# Mutating a minibinder against 7,8-dihydroneopterin aldolase

The target was 7,8-dihydroneopterin aldolase, a folate biosynthesis enzyme, from Bacteroidota.

Target sequence: MTSRIAIQNMQFHGFHGCLPEEAVIGTTYTVCVEFVFDIKTAAHNDSLEDTIDYGEVFDICKTVMLQRQKLIETVACKMFESLKKRFVMAQSIQLKLCKWHPPIDGPVEQACIILNT

Starting binder, 75 residues: GLFEEFMEILRELRRLVPKDSREYKIVAYGAEAFLSFLQKYEGEFSEEERAFYREKAEAALAFARARLERIKAAQ

Computed backbone of the complex, before any changes:
């Protein structure tokens, strides 16, 4: 059996972007994190300490999100490095960071950065 | 209050600015997103988070109001 743990659509209000208006008003960001991680031991022991704590995943993402950056690439890379450092037991990690309503003239709902180990 | 002031700005922006424009997305969608975020999650904020977001929301409202006045003056 192979398994994945996903924390989907974590919602934040962030102030990232190159425009001064973005730093003041902000917008919605969503973060999805997926781990390839064998869950058999945790399922057998019914024990939180044997799995990836998704509350901790959220707290890591929040800490990085609160540090305003110009580029969402920078936010995504910092967040991804923090997750990799903390969750060395995961076989792989995928991060998807989406900025909603980016300041583009046109009907663009989101701009996203996707990172994989 | 803060909610009513943002809603007033959103009403006027809908009349004056195309919804797909950069100005609408930064000001109107950003303000709506911020208000929705506060309404959903402020009960979970630490004291530090509450102070941070209150200061940011007041600055965002002041900025949005000033931008709307510029748009109205330019017609």
């Amino acid at each position: 059996m192979t398994s994945r743990i996903a924390i989907q659509n974590m919602q934040f209000h962030g102030f990232h972007g190159c425009l001064p208006e973005e730093a003041v008003i902000g917008t919605t960001y969503t973060v999805c994190v997926e781990f390839v991680f064998d869950i058999k031991t945790a399922a057998h022991n019914d024990s939180l300490e044997d799995t990836i704590d998704y509350g901790e995943v959220f707290d890591i993402c929040k800490t990085v999100m609160l540090q305003r950056q110009k580029l969402i690439e920078t936010v995504a890379c910092k967040m991804f490095e923090s997750l990799k450092k903390r969750f060395v037991m995961a076989q792989s990690i995928q991060l998807k960071l989406c900025k909603w309503h980016p300041p583009i003239d046109g009907p663009v709902e989101q701009a996203c950065i996707i990172l994989n180990t | 209050g803060l909610f009513e002031e943002f809603m007033e700005i959103l009403r006027e922006l809908r009349r004056l600015v195309p919804k797909d424009s950069r100005e609408y997305k930064i000001v109107a969608y950003g303000a709506e997103a911020f208000l929705s975020f506060l309404q959903k999650y402020e009960g979970e904020f630490s004291e530090e988070e509450r102070a941070f977001y209150r200061e940011k929301a007041e600055a965002a409202l002041a900025f949005a109001r000033a931008r709307l006045e510029r748009i109205k003056a330019a017609q």

The site spanned the target's Q11–H13 strand, F15, a short helix around E21–I25 and the H101–V108 loop, along with nearby residues such as K62. All structures and binding effects here were computed, not measured.

At each step, a script applied mutations to the current lead, meaning the best design so far. Mutations are always in the binder, and target residues are marked as such.

## Step 1: S21A, R22M, A33G, K56R

R22 hydrogen-bonded to target P103 and D105, and K56 lay against target F15. S21 and A33 only grazed the surface. The predicted outcome was a large loss of binding, with no reliable pose. Losing arginine's bond to the target backbone may have contributed, but no mutation was isolated.

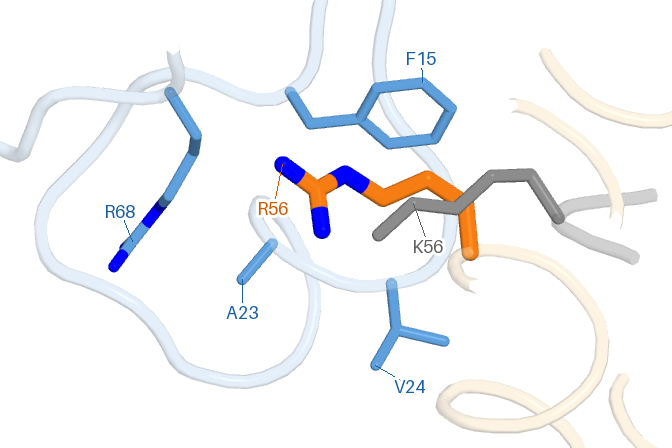
K56R near target F15, A23, V24 and R68, with the old side chain gray, the new one orange and target residues blue. These views use one predicted model apiece and draw its polar contacts as dashes; the text goes by what most predictions agree on, which may be fewer bonds.

## Step 2: F52G

F52 rested on target F15. With glycine there, affinity was expected to decrease. G52 made no lasting contact, probably because it offered no side chain to cover the ring. Glycine also tends to destabilize helices.

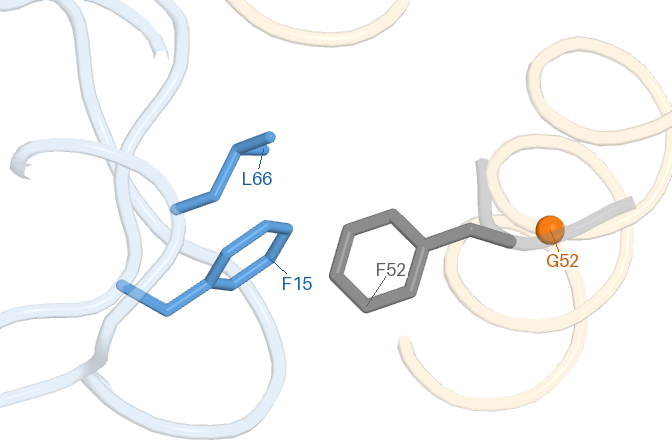
F52G near target F15 and L66.

## Step 3: D20Q, F37N, F52Y, Y53S

D20 met target G106 and P107, F37 covered target F12 and H13, and F52 touched target F15, which Y53 brushed. The variant's modelled binding fell far short of the current lead's, and no dependable pose emerged. Replacing F37's ring with a small amide was one plausible cause.

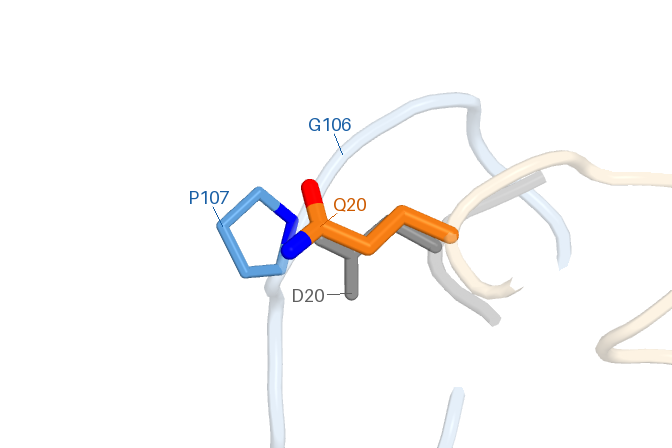
D20Q beside target G106 and P107.

## Step 4: L13I, K19R, G30A, F37W

L13 and K19 had no stable contacts, G30 skimmed target H13, I25 and G26, and F37 sat on target F12 and H13. Expected binding was much weaker than the current lead's. Yet W37 kept both partners and A30 packed against target I25, so the contacts left the drop unexplained.

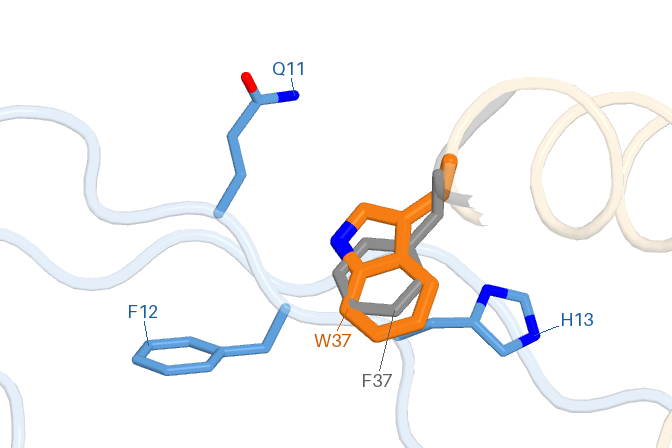
F37W beside target Q11, F12 and H13.

## Step 5: D20E, R22K, F34L, K56R

D20 and R22 held the target's long loop, F34 spanned target H13 and F15, and K56 also touched that phenylalanine. These mutations weakened predicted binding. E20 preserved its contacts and R56 added a bond to target A23's backbone, but K22 lost the bond to target P103 and L34 lost target F15. The losses may have outweighed the gain.

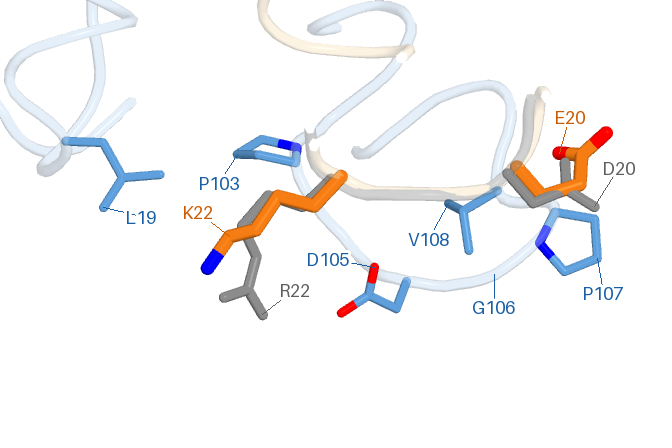
R22K and D20E near target P103, D105, G106 and P107.

## Step 6: R22K, I26V, F34M, F63L

R22 and I26 shared target P103, F34 touched target H13 and F15, and F63 covered target E21, V24 and I25. The computed outcome was no real change, and nothing was kept. K22 lost its bond to target P103 but reached target L19, while V26 retained only target E21. M34 and L63 kept their partners, suggesting that nonaromatic side chains could serve in this combination.

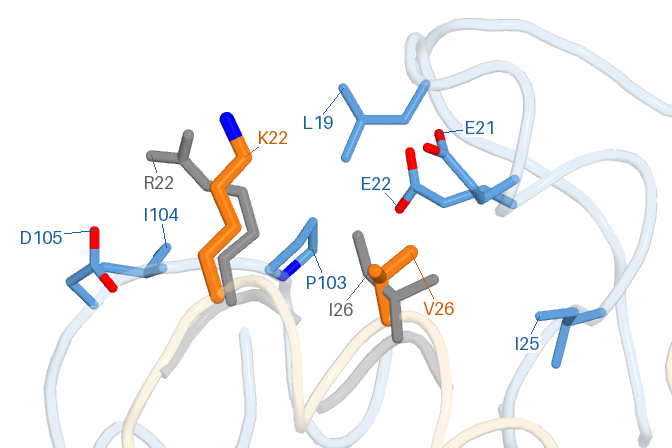
R22K and I26V near target L19, E21, P103 and D105.

## Step 7: F34I

F34, on the binder's second helix, bridged target H13 and F15. With isoleucine, affinity was predicted to fall. I34 reached only target H13, and binder F52 also slipped off target F15. The branched side chain possibly fitted poorly, with too little gained elsewhere to compensate.

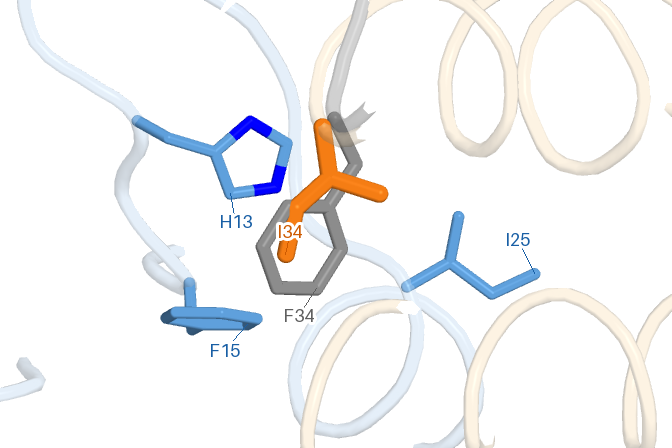
F34I near target H13, F15 and I25.

## Step 8: V27K, A31Q, F37L, F52L

V27 and A31 brushed target I25, F37 covered target F12 and H13, and F52 met target F15. In the model, this variant greatly underperformed the current lead and could not be placed confidently. Polar groups beside an isoleucine, the removal of aromatic rings, or both could have been responsible.

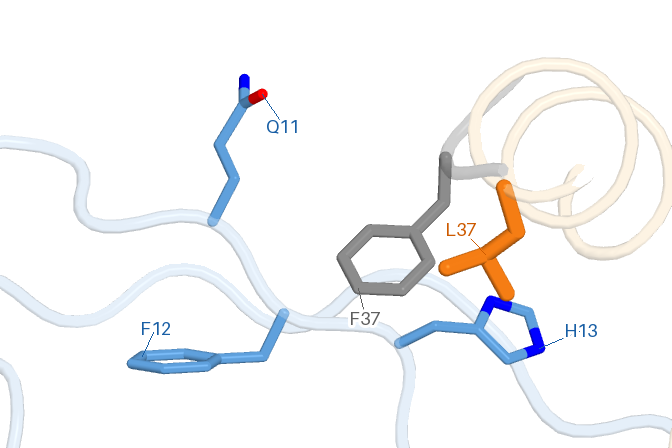
F37L laid onto the earlier design's pose, near target Q11, F12 and H13.

## Step 9: F34D

F34's ring lay across target H13 and F15. For the aspartate variant, expected binding was far weaker. D34 retained only target H13, as isoleucine had, so the larger loss probably reflected the cost of placing a charge in a nonpolar patch.

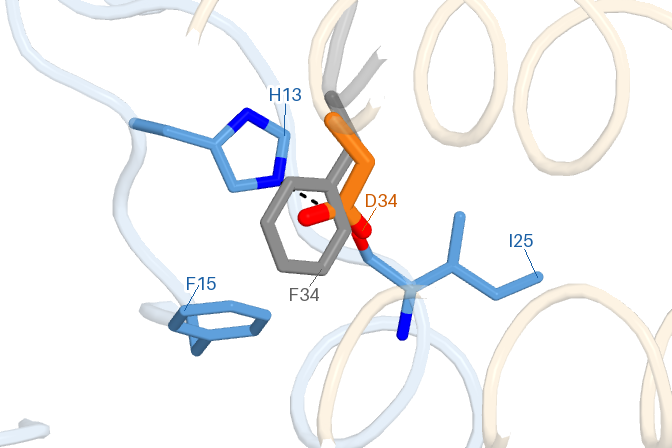
F34D near target H13, F15 and I25.

## Step 10: Y41S

Y41 hydrogen-bonded to target Q11. The mutation sharply weakened predicted binding and left the pose uncertain. Serine also carries a hydroxyl, but presumably could not span the same distance.

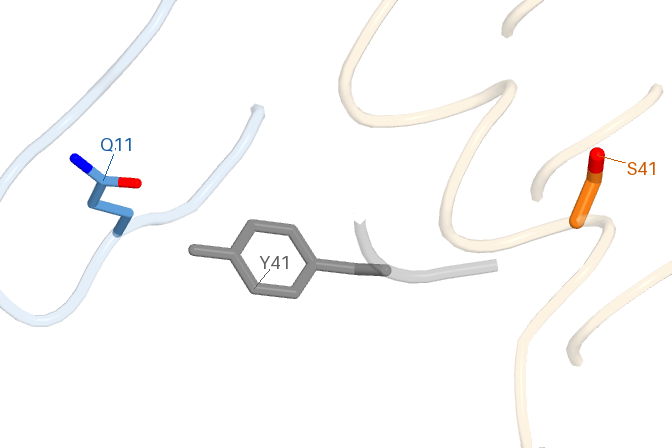
Y41S overlaid on the earlier design's pose, beside target Q11.

## Step 11: K25A

K25 leaned on target H101 and bonded to the backbone of target I104 and G106. The predicted outcome was a large loss of binding, without a trustworthy pose. Alanine's methyl cannot donate hydrogen bonds, so this design likely lost an anchor on the loop.

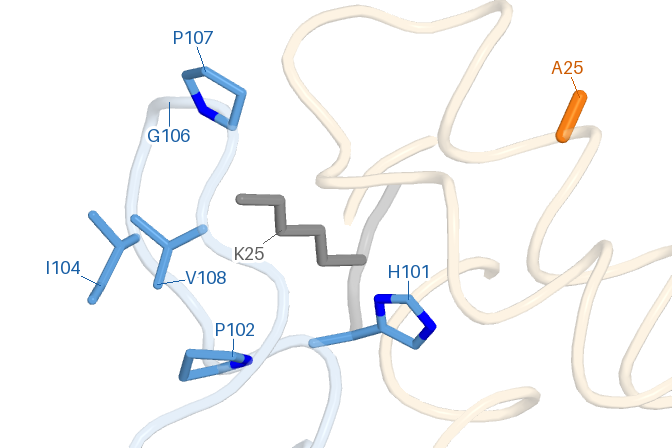
K25A laid onto the earlier design's pose, near target H101, I104 and G106.

## Step 12: D20T

D20, in a binder loop, paired backbone to backbone with target G106 and touched target P107. With threonine, affinity was expected to drop steeply. No convincing pose remained. A backbone bond does not require aspartate, so threonine's branching may instead have altered the loop's shape.

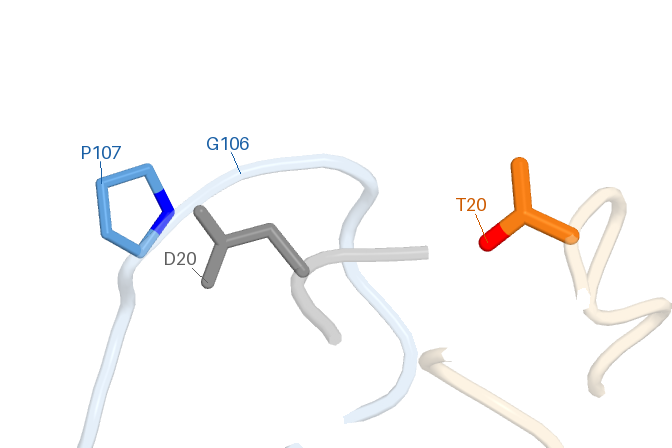
D20T overlaid on the earlier design's pose, beside target G106 and P107.

## Step 13: K40Y

K40 only just reached target Q11. The variant's computed binding trailed the current lead's by a wide margin. Y40 made no persistent contact, but so small a difference did not explain the loss.

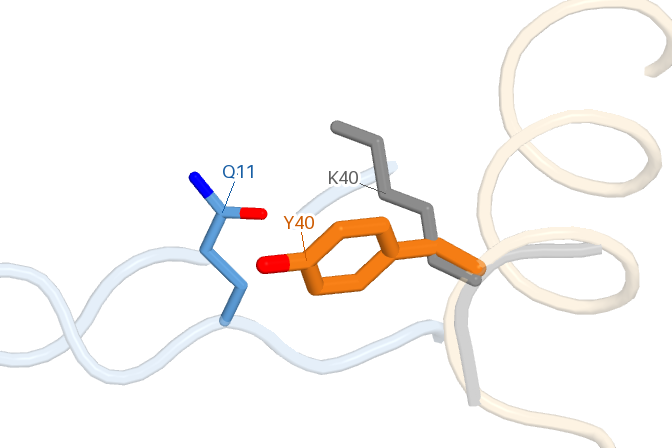
K40Y near target Q11.

## Step 14: A31L

A31, on the second helix, scarcely touched target I25. For the leucine variant, expected binding was stronger, and it became the current lead. L31 packed against target I25, and binder F63 reached target P20. The longer nonpolar side chain probably filled spare room, outweighing the loss of binder D20's bond to target G106 and binder R22's packing against target P103.

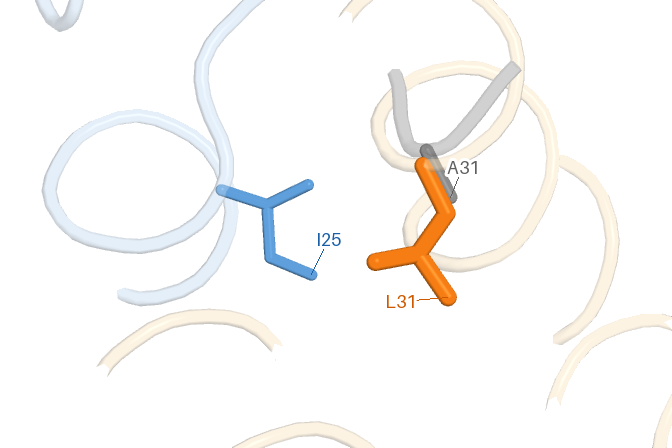
A31L beside target I25.

## Step 15: F37Y

F37 still covered target F12 and H13. The mutation left predicted binding about as it was and was not kept. Y37 held both partners, suggesting that there was room for a hydroxyl on the same ring.

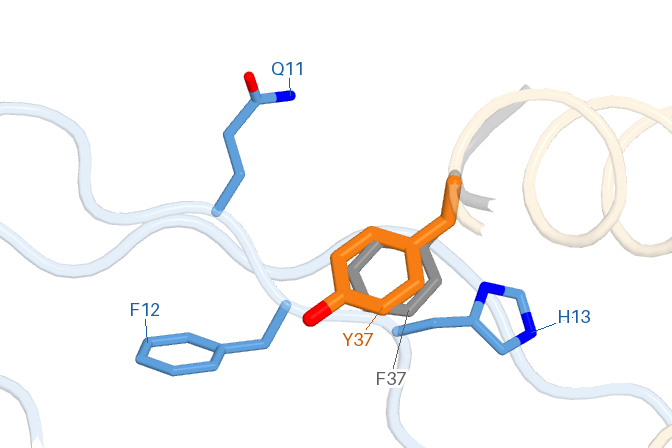
F37Y beside target Q11, F12 and H13.

## Step 16: Y41A, E49D, K56M, A60V

Y41 bonded to target Q11, E49 formed a salt bridge with target K62, and K56 and A60 touched target F15 and I25, respectively. The modelled outcome was a large loss of binding. Both polar links vanished, M56 merely grazed its partner, V60 shifted to target V24, and binder V27 and L31 left target I25. Shorter side chains at 41 and 49 and extra bulk at 60 may all have contributed.

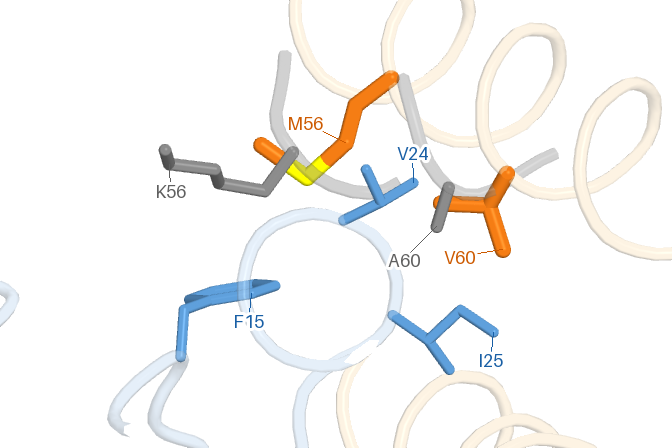
A60V and K56M near target F15, V24 and I25.

## Step 17: F63L

F63, on the third helix, spread over target P20, E21, V24 and I25. With leucine, affinity was predicted to decrease. L63 kept only target E21 and V24, so the broader ring probably covered this helix better. In step 6, leucine had also reached target I25, so its cost seemed to depend on its neighbors.

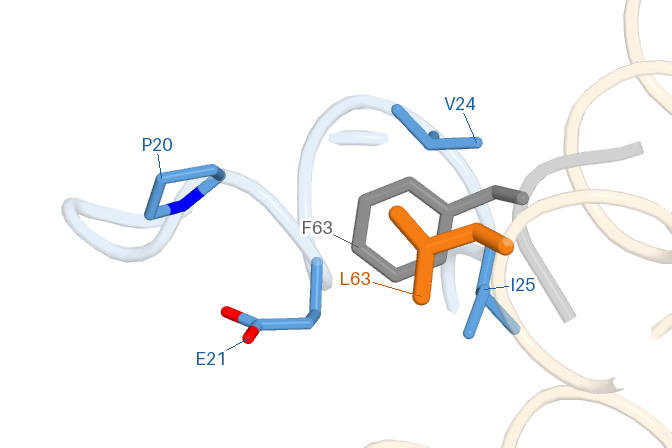
F63L near target P20, E21, V24 and I25.

## Step 18: K25H, I26S, Y29L, F34L

In the current lead, K25 no longer made a stable contact. I26 touched target E21, Y29 met target H101, and F34 spanned target H13 and F15. The variant outperformed the current lead in predicted binding and replaced it.

H25 packed against target H101 and bonded to the backbone of target P102 and I104. S26 hydrogen-bonded to target E21, L29 kept target H101, and binder D20 regained target G106. These polar links plausibly outweighed L34 and F52 losing target F15, although no single mutation could be credited.

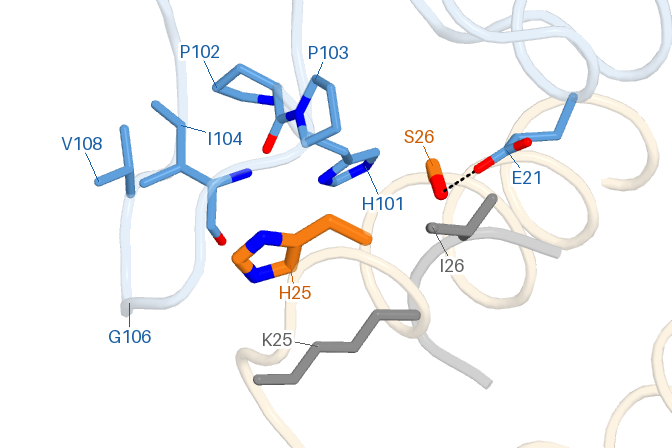
I26S and K25H near target E21, H101, P102 and I104.

## The best design

The best design carried K25H, I26S, Y29L, A31L and F34L. It was predicted to bind far better than the starting binder, with a confidently modelled interface.

Final sequence: GLFEEFMEILRELRRLVPKDSREYHSVALGLEALLSFLQKYEGEFSEEERAFYREKAEAALAFARARLERIKAAQ

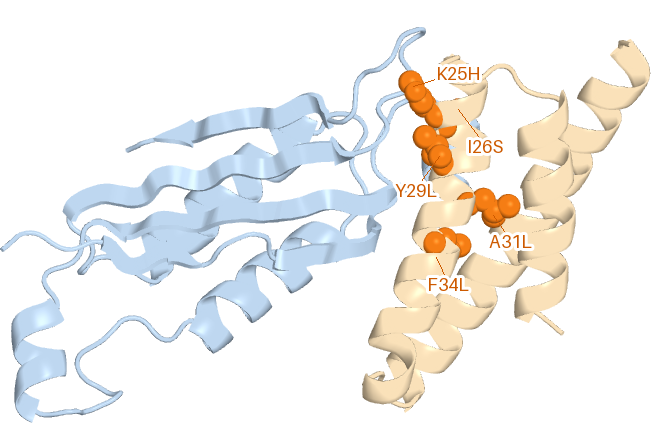
The final complex, with the target pale blue, the binder pale orange and side chains that differ from the start as orange spheres.

## What this target wants from a binder

The predictions favored nonpolar cover over the target's short helix, with leucine at binder position 31 against target I25 and phenylalanine at 63 over target P20 and V24. Along the strand, they favored phenylalanine or tyrosine at 37 and a tyrosine at 41 reaching target Q11. Position 34 suited a hydrophobic residue against target H13: phenylalanine, or methionine or leucine in certain combinations.

At the target's long loop, the favored arrangement used binder D20, R22 and a hydrogen-bond donor at 25 to engage the backbone. The best design also paired binder S26 and R67 with target E21, and binder E49 with target K62, though none of these was tested alone.

The predictions argued against aspartate or isoleucine at 34, threonine at 20, tyrosine at 40, and cutting 25, 41 or 52 down to a very small residue.